# Fitting a helical minibinder to an elongation factor domain

How can a small protein cover exposed hydrophobic side chains while also accommodating the charges and backbone groups around them? That was the problem posed by this site, a set of strands bordered by partly acidic loops. The target was a translation elongation factor EFTu/EF1A C-terminal domain-containing protein from Gammaproteobacteria, and the starting design was a 63-residue minibinder that met it with two helices.

Target sequence: MTKYEEFTDYHLSAKVFVIETEFGGRKGPIFDDYRGQFLWHIDGETCTDWDARYVFEGGQVAPGESAMCKIVVSNNLIKYSGGNFPEGAQFGIREGSRVVAVGVIESSKVPNA

Starting binder: MSPIMRLVRRIIRLLYRLLIGDDDDDDDGDDEEFARLQLIFVRSVVRLWVAAEEYERRRRRRR

All structures and binding effects here were computed, and only experiments could confirm them. Each variant was compared with the baseline, the best design up to that point, and every mutation was in the binder.

## Helix 2 along the target's strands

The first variant made Q38→Y in helix 2, where glutamine lay against target R98 and V99 and hydrogen-bonded to the V99 backbone. Predicted affinity was essentially unchanged, so the baseline stayed. Tyrosine kept both interactions with V99, which may explain the tolerance, although the R98 contact was lost.

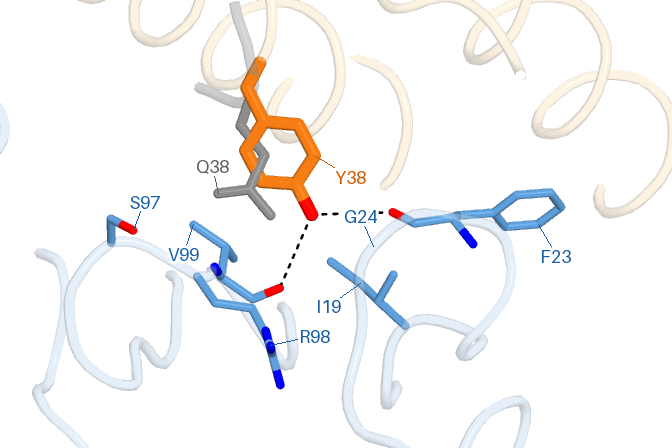
Q38→Y near target S97, R98 and V99, with the old side chain gray, the new one orange and target residues blue. Each close-up shows one of several predicted models, with close polar atoms joined by dashes; a bond that most other predictions lack is treated as absent in the text.

F34→Y added a hydroxyl to a ring that only grazed target S97 and R98. The predicted effect was positive, and the mutation entered the baseline. Tyrosine itself just brushed S97, but binder Q38 gained hydrogen bonds to target R94 and the S97 backbone, and binder L39 reached target I42. Any benefit therefore seemed indirect.

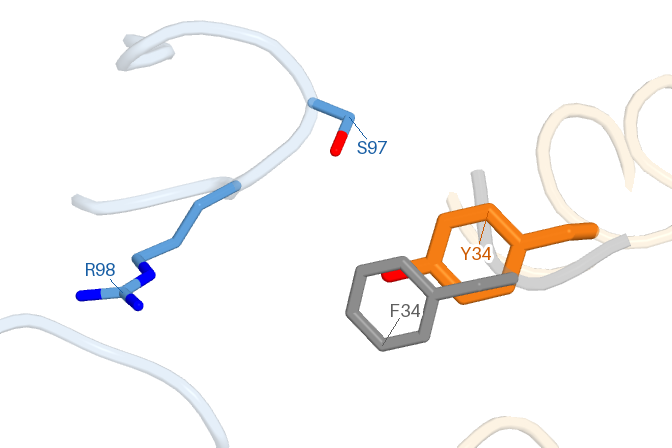
F34→Y beside target S97 and R98.

Farther along the helix, V50→R replaced a valine resting on target V104. Predicted affinity fell. Arginine kept that contact and hydrogen-bonded to the backbone of target G88, while binder W49 gained a hydrogen bond to target S66. Perhaps these bonds did not repay the cost of partly shielding a charge from water.

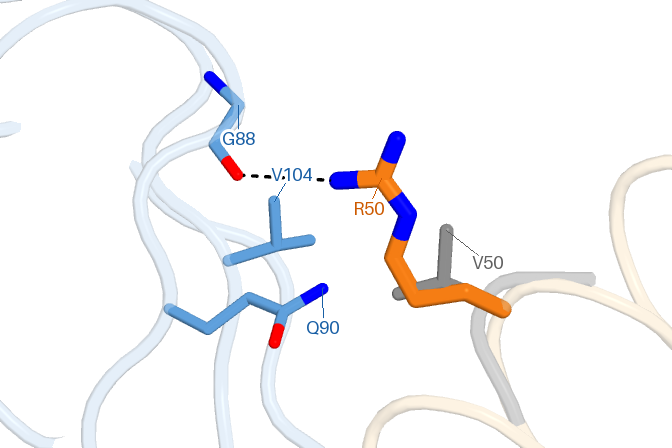
V50→R with target G88, Q90 and V104.

Q38→N + V46→L changed two sites together. The glutamine had touched target V99 and bonded to R94 and the S97 backbone, while the valine had met target Q90 and V102. The modelled interface improved, and both mutations were carried forward. Asparagine scarcely reached V99, whereas leucine kept valine's partners and added target I42. Extra hydrophobic reach was a plausible cause, but neither mutation was tested alone.

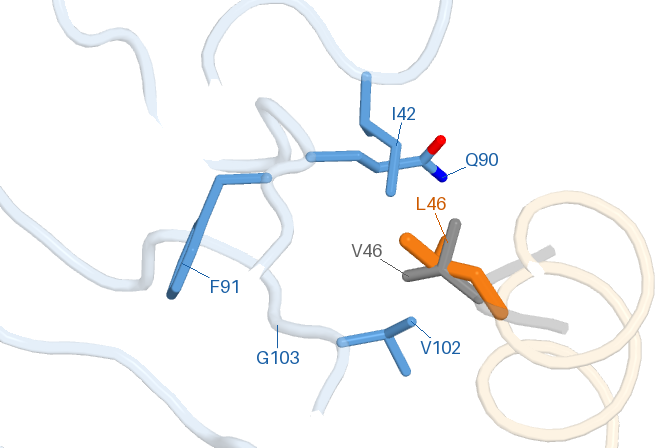
V46→L among target I42, Q90, F91, V102 and G103.

A35→R + L37→A altered two residues that had no persistent target contact. The predicted effect was strongly negative, and no reliable binding arrangement emerged. Arginine may have crowded the interface, or losing leucine may have destabilized the binder, but the contacts could not settle this.

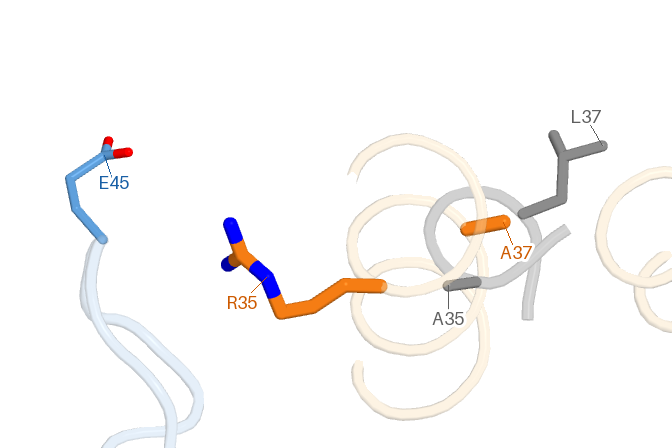
A35→R + L37→A, shown with target E45.

V42→A shortened a side chain lying against target V99. Predicted affinity rose, and alanine joined the baseline. It still touched V99, while binder N38 gained a hydrogen bond to that residue's backbone and binder Y16 regained contact with target G24. The smaller side chain may have let the helix settle more closely.

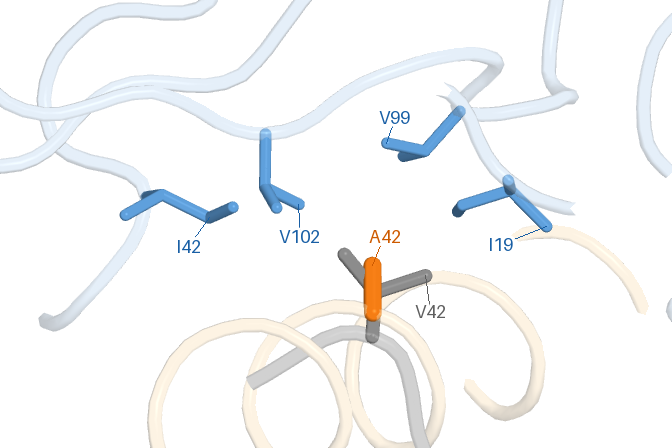
V42→A near target I19, I42, V99 and V102.

## The loops and strands facing both helices

In helix 1, R13→V replaced an arginine that formed a salt bridge with target E22 and leaned on F23. Predicted affinity decreased sharply. Valine retained the F23 contact but could not pair with the acid, suggesting that charge matching mattered here. Binder M5 also lost contact with target F17.

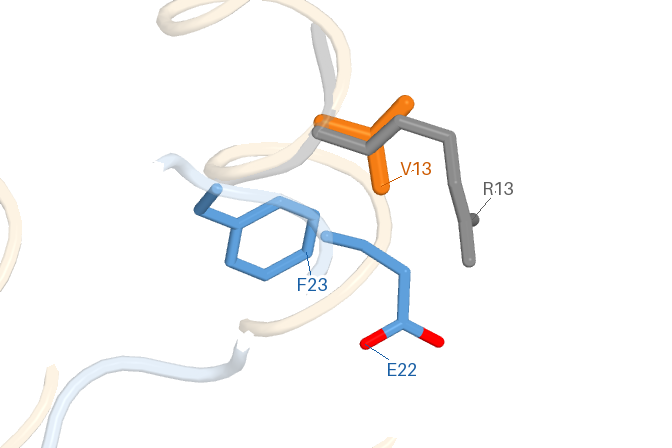
R13→V beside target E22 and F23.

Back in helix 2, A35→T enlarged an alanine that by now touched target S97. The mutation was predicted to be harmless but offered no clear gain and was not kept. Threonine made the same contact, so there was apparently room for a small polar branch.

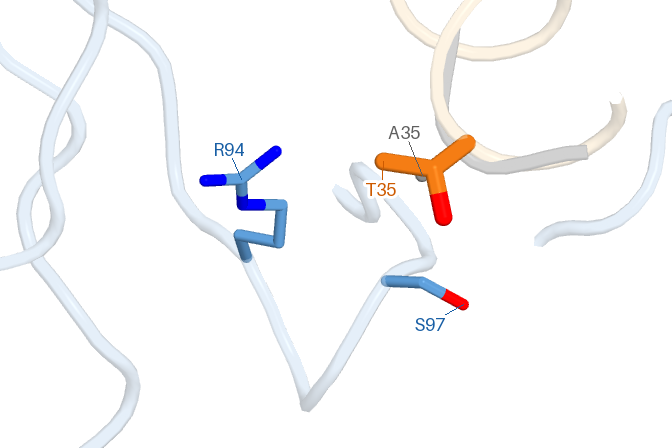
A35→T with target R94 and S97.

L46→E introduced an acid where leucine contacted target I42, Q90 and V102. The modelled interface deteriorated greatly. Glutamate still touched Q90 and V102, even hydrogen-bonding to Q90, but lost I42. That bond probably could not compensate for placing a carboxylate among hydrophobic neighbours.

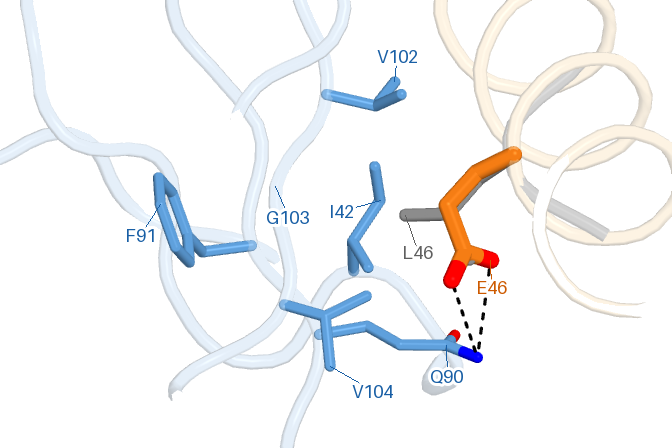
L46→E amid target I42, Q90, F91 and V102.

Near the start of helix 1, M5→L exchanged a methionine lying against target F17. Predicted affinity decreased. Leucine made no lasting target contact. Both side chains are hydrophobic, so the likely difference was methionine's longer, more flexible reach.

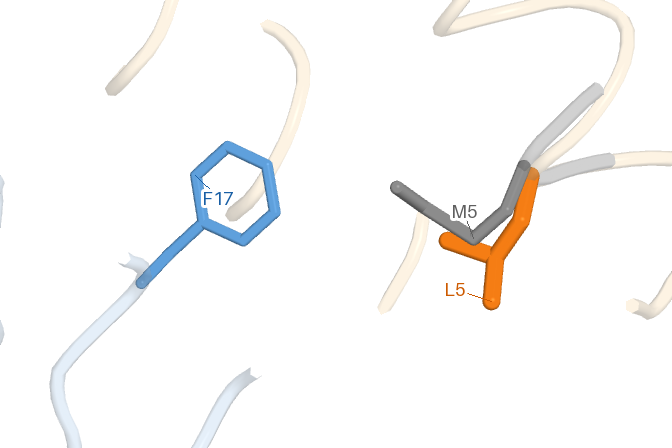
M5→L next to target F17.

Y34→F reversed the earlier helix 2 mutation, at a tyrosine now resting on target S97. Predicted affinity held about level, and the baseline kept tyrosine. Phenylalanine only skimmed S97. The hydroxyl's earlier advantage may have depended on its surroundings, including binder Q38, which had since been replaced.

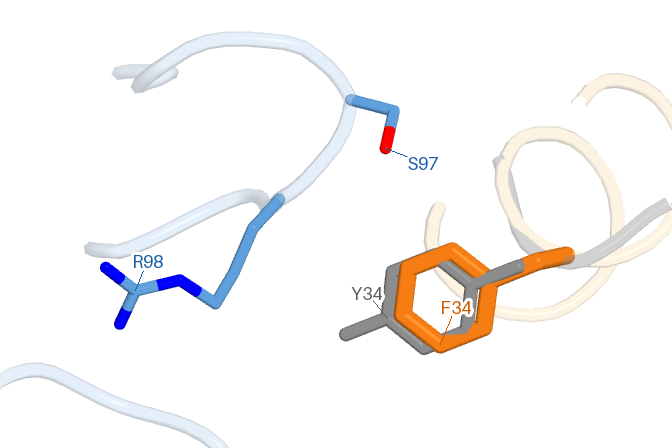
Y34→F near target S97 and R98.

Y16→M removed a helix 1 ring that covered target F23 and G24. This was predicted to be very harmful. Methionine touched F23 but not G24, and binder R9 lost its own contact with F23. A broad, rigid ring may have fitted this loop better than a flexible chain.

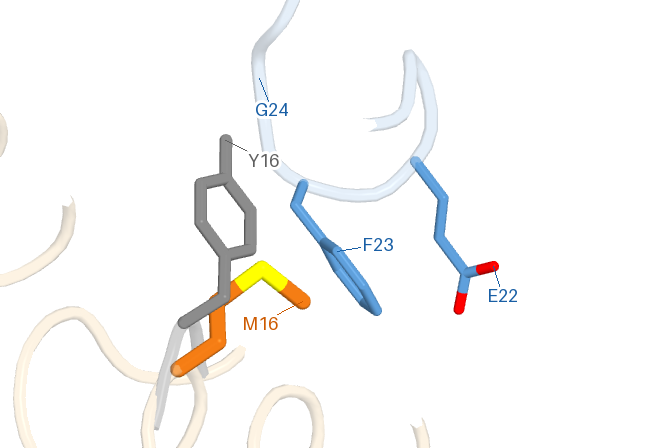
Y16→M alongside target E22, F23 and G24.

## The middle and far end of helix 2

R43→L replaced an arginine that lay on target I42 and hydrogen-bonded to the backbones of target I42 and G44. Predicted affinity fell steeply. Leucine found no stable contact and the binder shifted, separating its L39 from target C47 and its L46 from target I42. Arginine's bonds, which a leucine side chain cannot make, probably helped to position the helix.

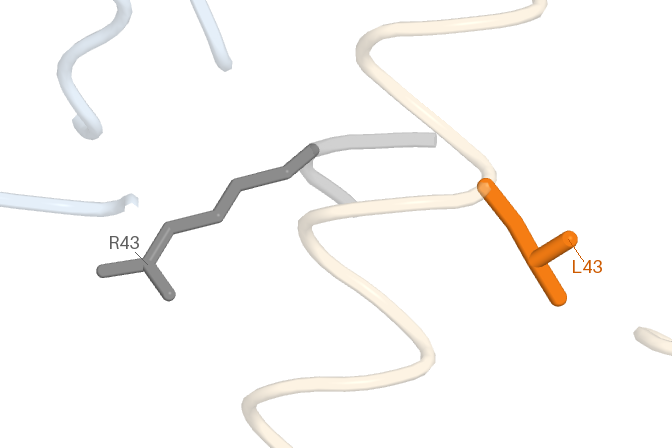
R43→L with the old binder overlaid on the new pose and no target residue near enough to draw.

R43→E + L46→F replaced the same backbone-binding arginine along with the leucine touching target I42, Q90 and V102. The predicted effect was heavily negative. Glutamate merely grazed Q90, while phenylalanine spread over target Q90, V102, G103 and V104. Neither reached I42. Losing arginine's hydrogen bonds would fit the previous result, though phenylalanine's share remained unknown.

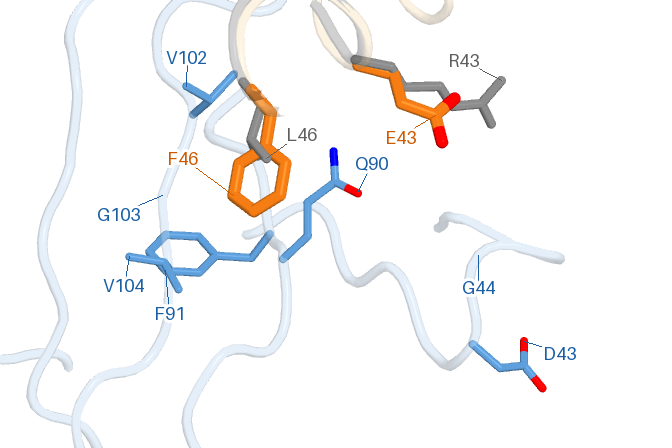
R43→E + L46→F with target D43, G44, Q90, V102 and V104.

W49→Y changed a tryptophan that spanned target K15, V16, F17, V102 and G103 and hydrogen-bonded to S66. The modelled interface deteriorated. Of those partners, tyrosine kept only F17, while other binder residues both gained and lost contacts. A single ring was probably too small to bridge these strands.

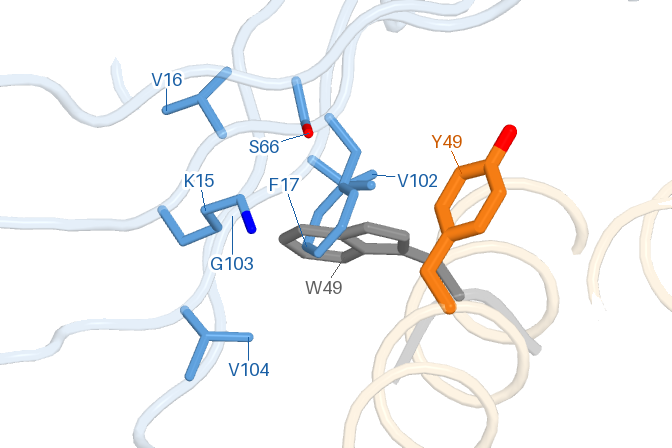
W49→Y among target K15, V16, F17, S66, V102 and G103.

E54→R + E56→D reversed one charge and shortened another acidic side chain, neither in regular contact with the target. The predicted effect was neutral, and the baseline stood. The new residues did not engage the target either, presumably remaining exposed to water.

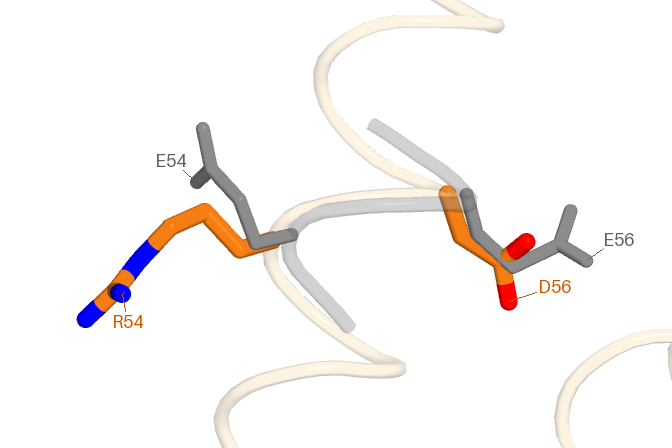
E54→R + E56→D, with no target residue close enough to show.

## Helix 1 at the target's F23 loop

Y16→T put a small hydroxyl-bearing residue in place of the tyrosine over target F23 and G24. Predicted affinity fell by a large margin. Threonine made only glancing contact with target E22 and F23, and binder M5 lost target F17. Together with the methionine variant, this suggested that neither a hydroxyl nor hydrophobicity alone could replace the ring.

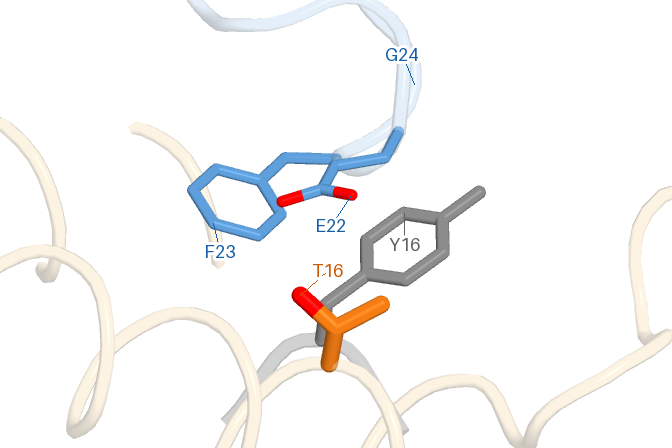
Y16→T beside target E22, F23 and G24.

## The interface as a whole

The best design carried F34→Y + Q38→N + V42→A + V46→L. Its modelled interface was confidently predicted and greatly improved over the start.

Final binder: MSPIMRLVRRIIRLLYRLLIGDDDDDDDGDDEEYARLNLIFARSVLRLWVAAEEYERRRRRRR

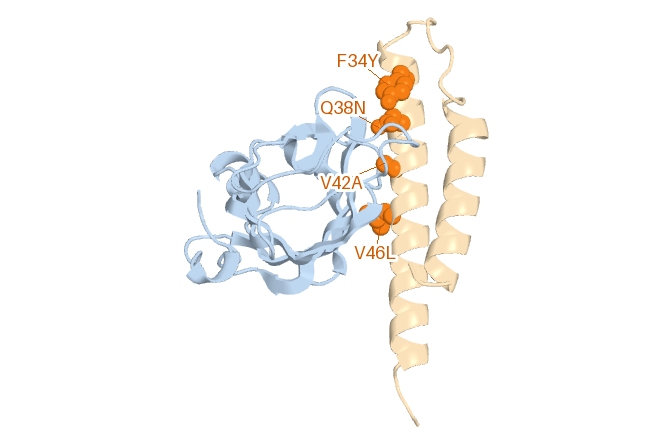
The final complex, with the target pale blue, the binder pale orange and side chains that differ from the start as orange spheres.

On helix 1, the predictions favored a long, flexible methionine at position 5 to reach target F17, arginine at 13 to pair with target E22, and an aromatic ring at 16 over target F23 and G24. Further salt bridges, untested by mutation, joined binder R9 to target E20 and E22 and, on helix 2, binder R47 to target D43 and binder E53 to target K15.

Along helix 2, the predictions favored a small residue at 42 against target V99, arginine at 43 to bond with the loop backbone, a hydrophobic side chain such as leucine at 46, and tryptophan at 49 across the strands. Binder positions 34, 35, 38, 54 and 56 tolerated some variation, although arginine at 35 combined with alanine at 37 did very poorly. The predictions argued against putting charge at 46 or 50, shrinking the rings at 16 or 49, and giving up the arginines at 13 or 43.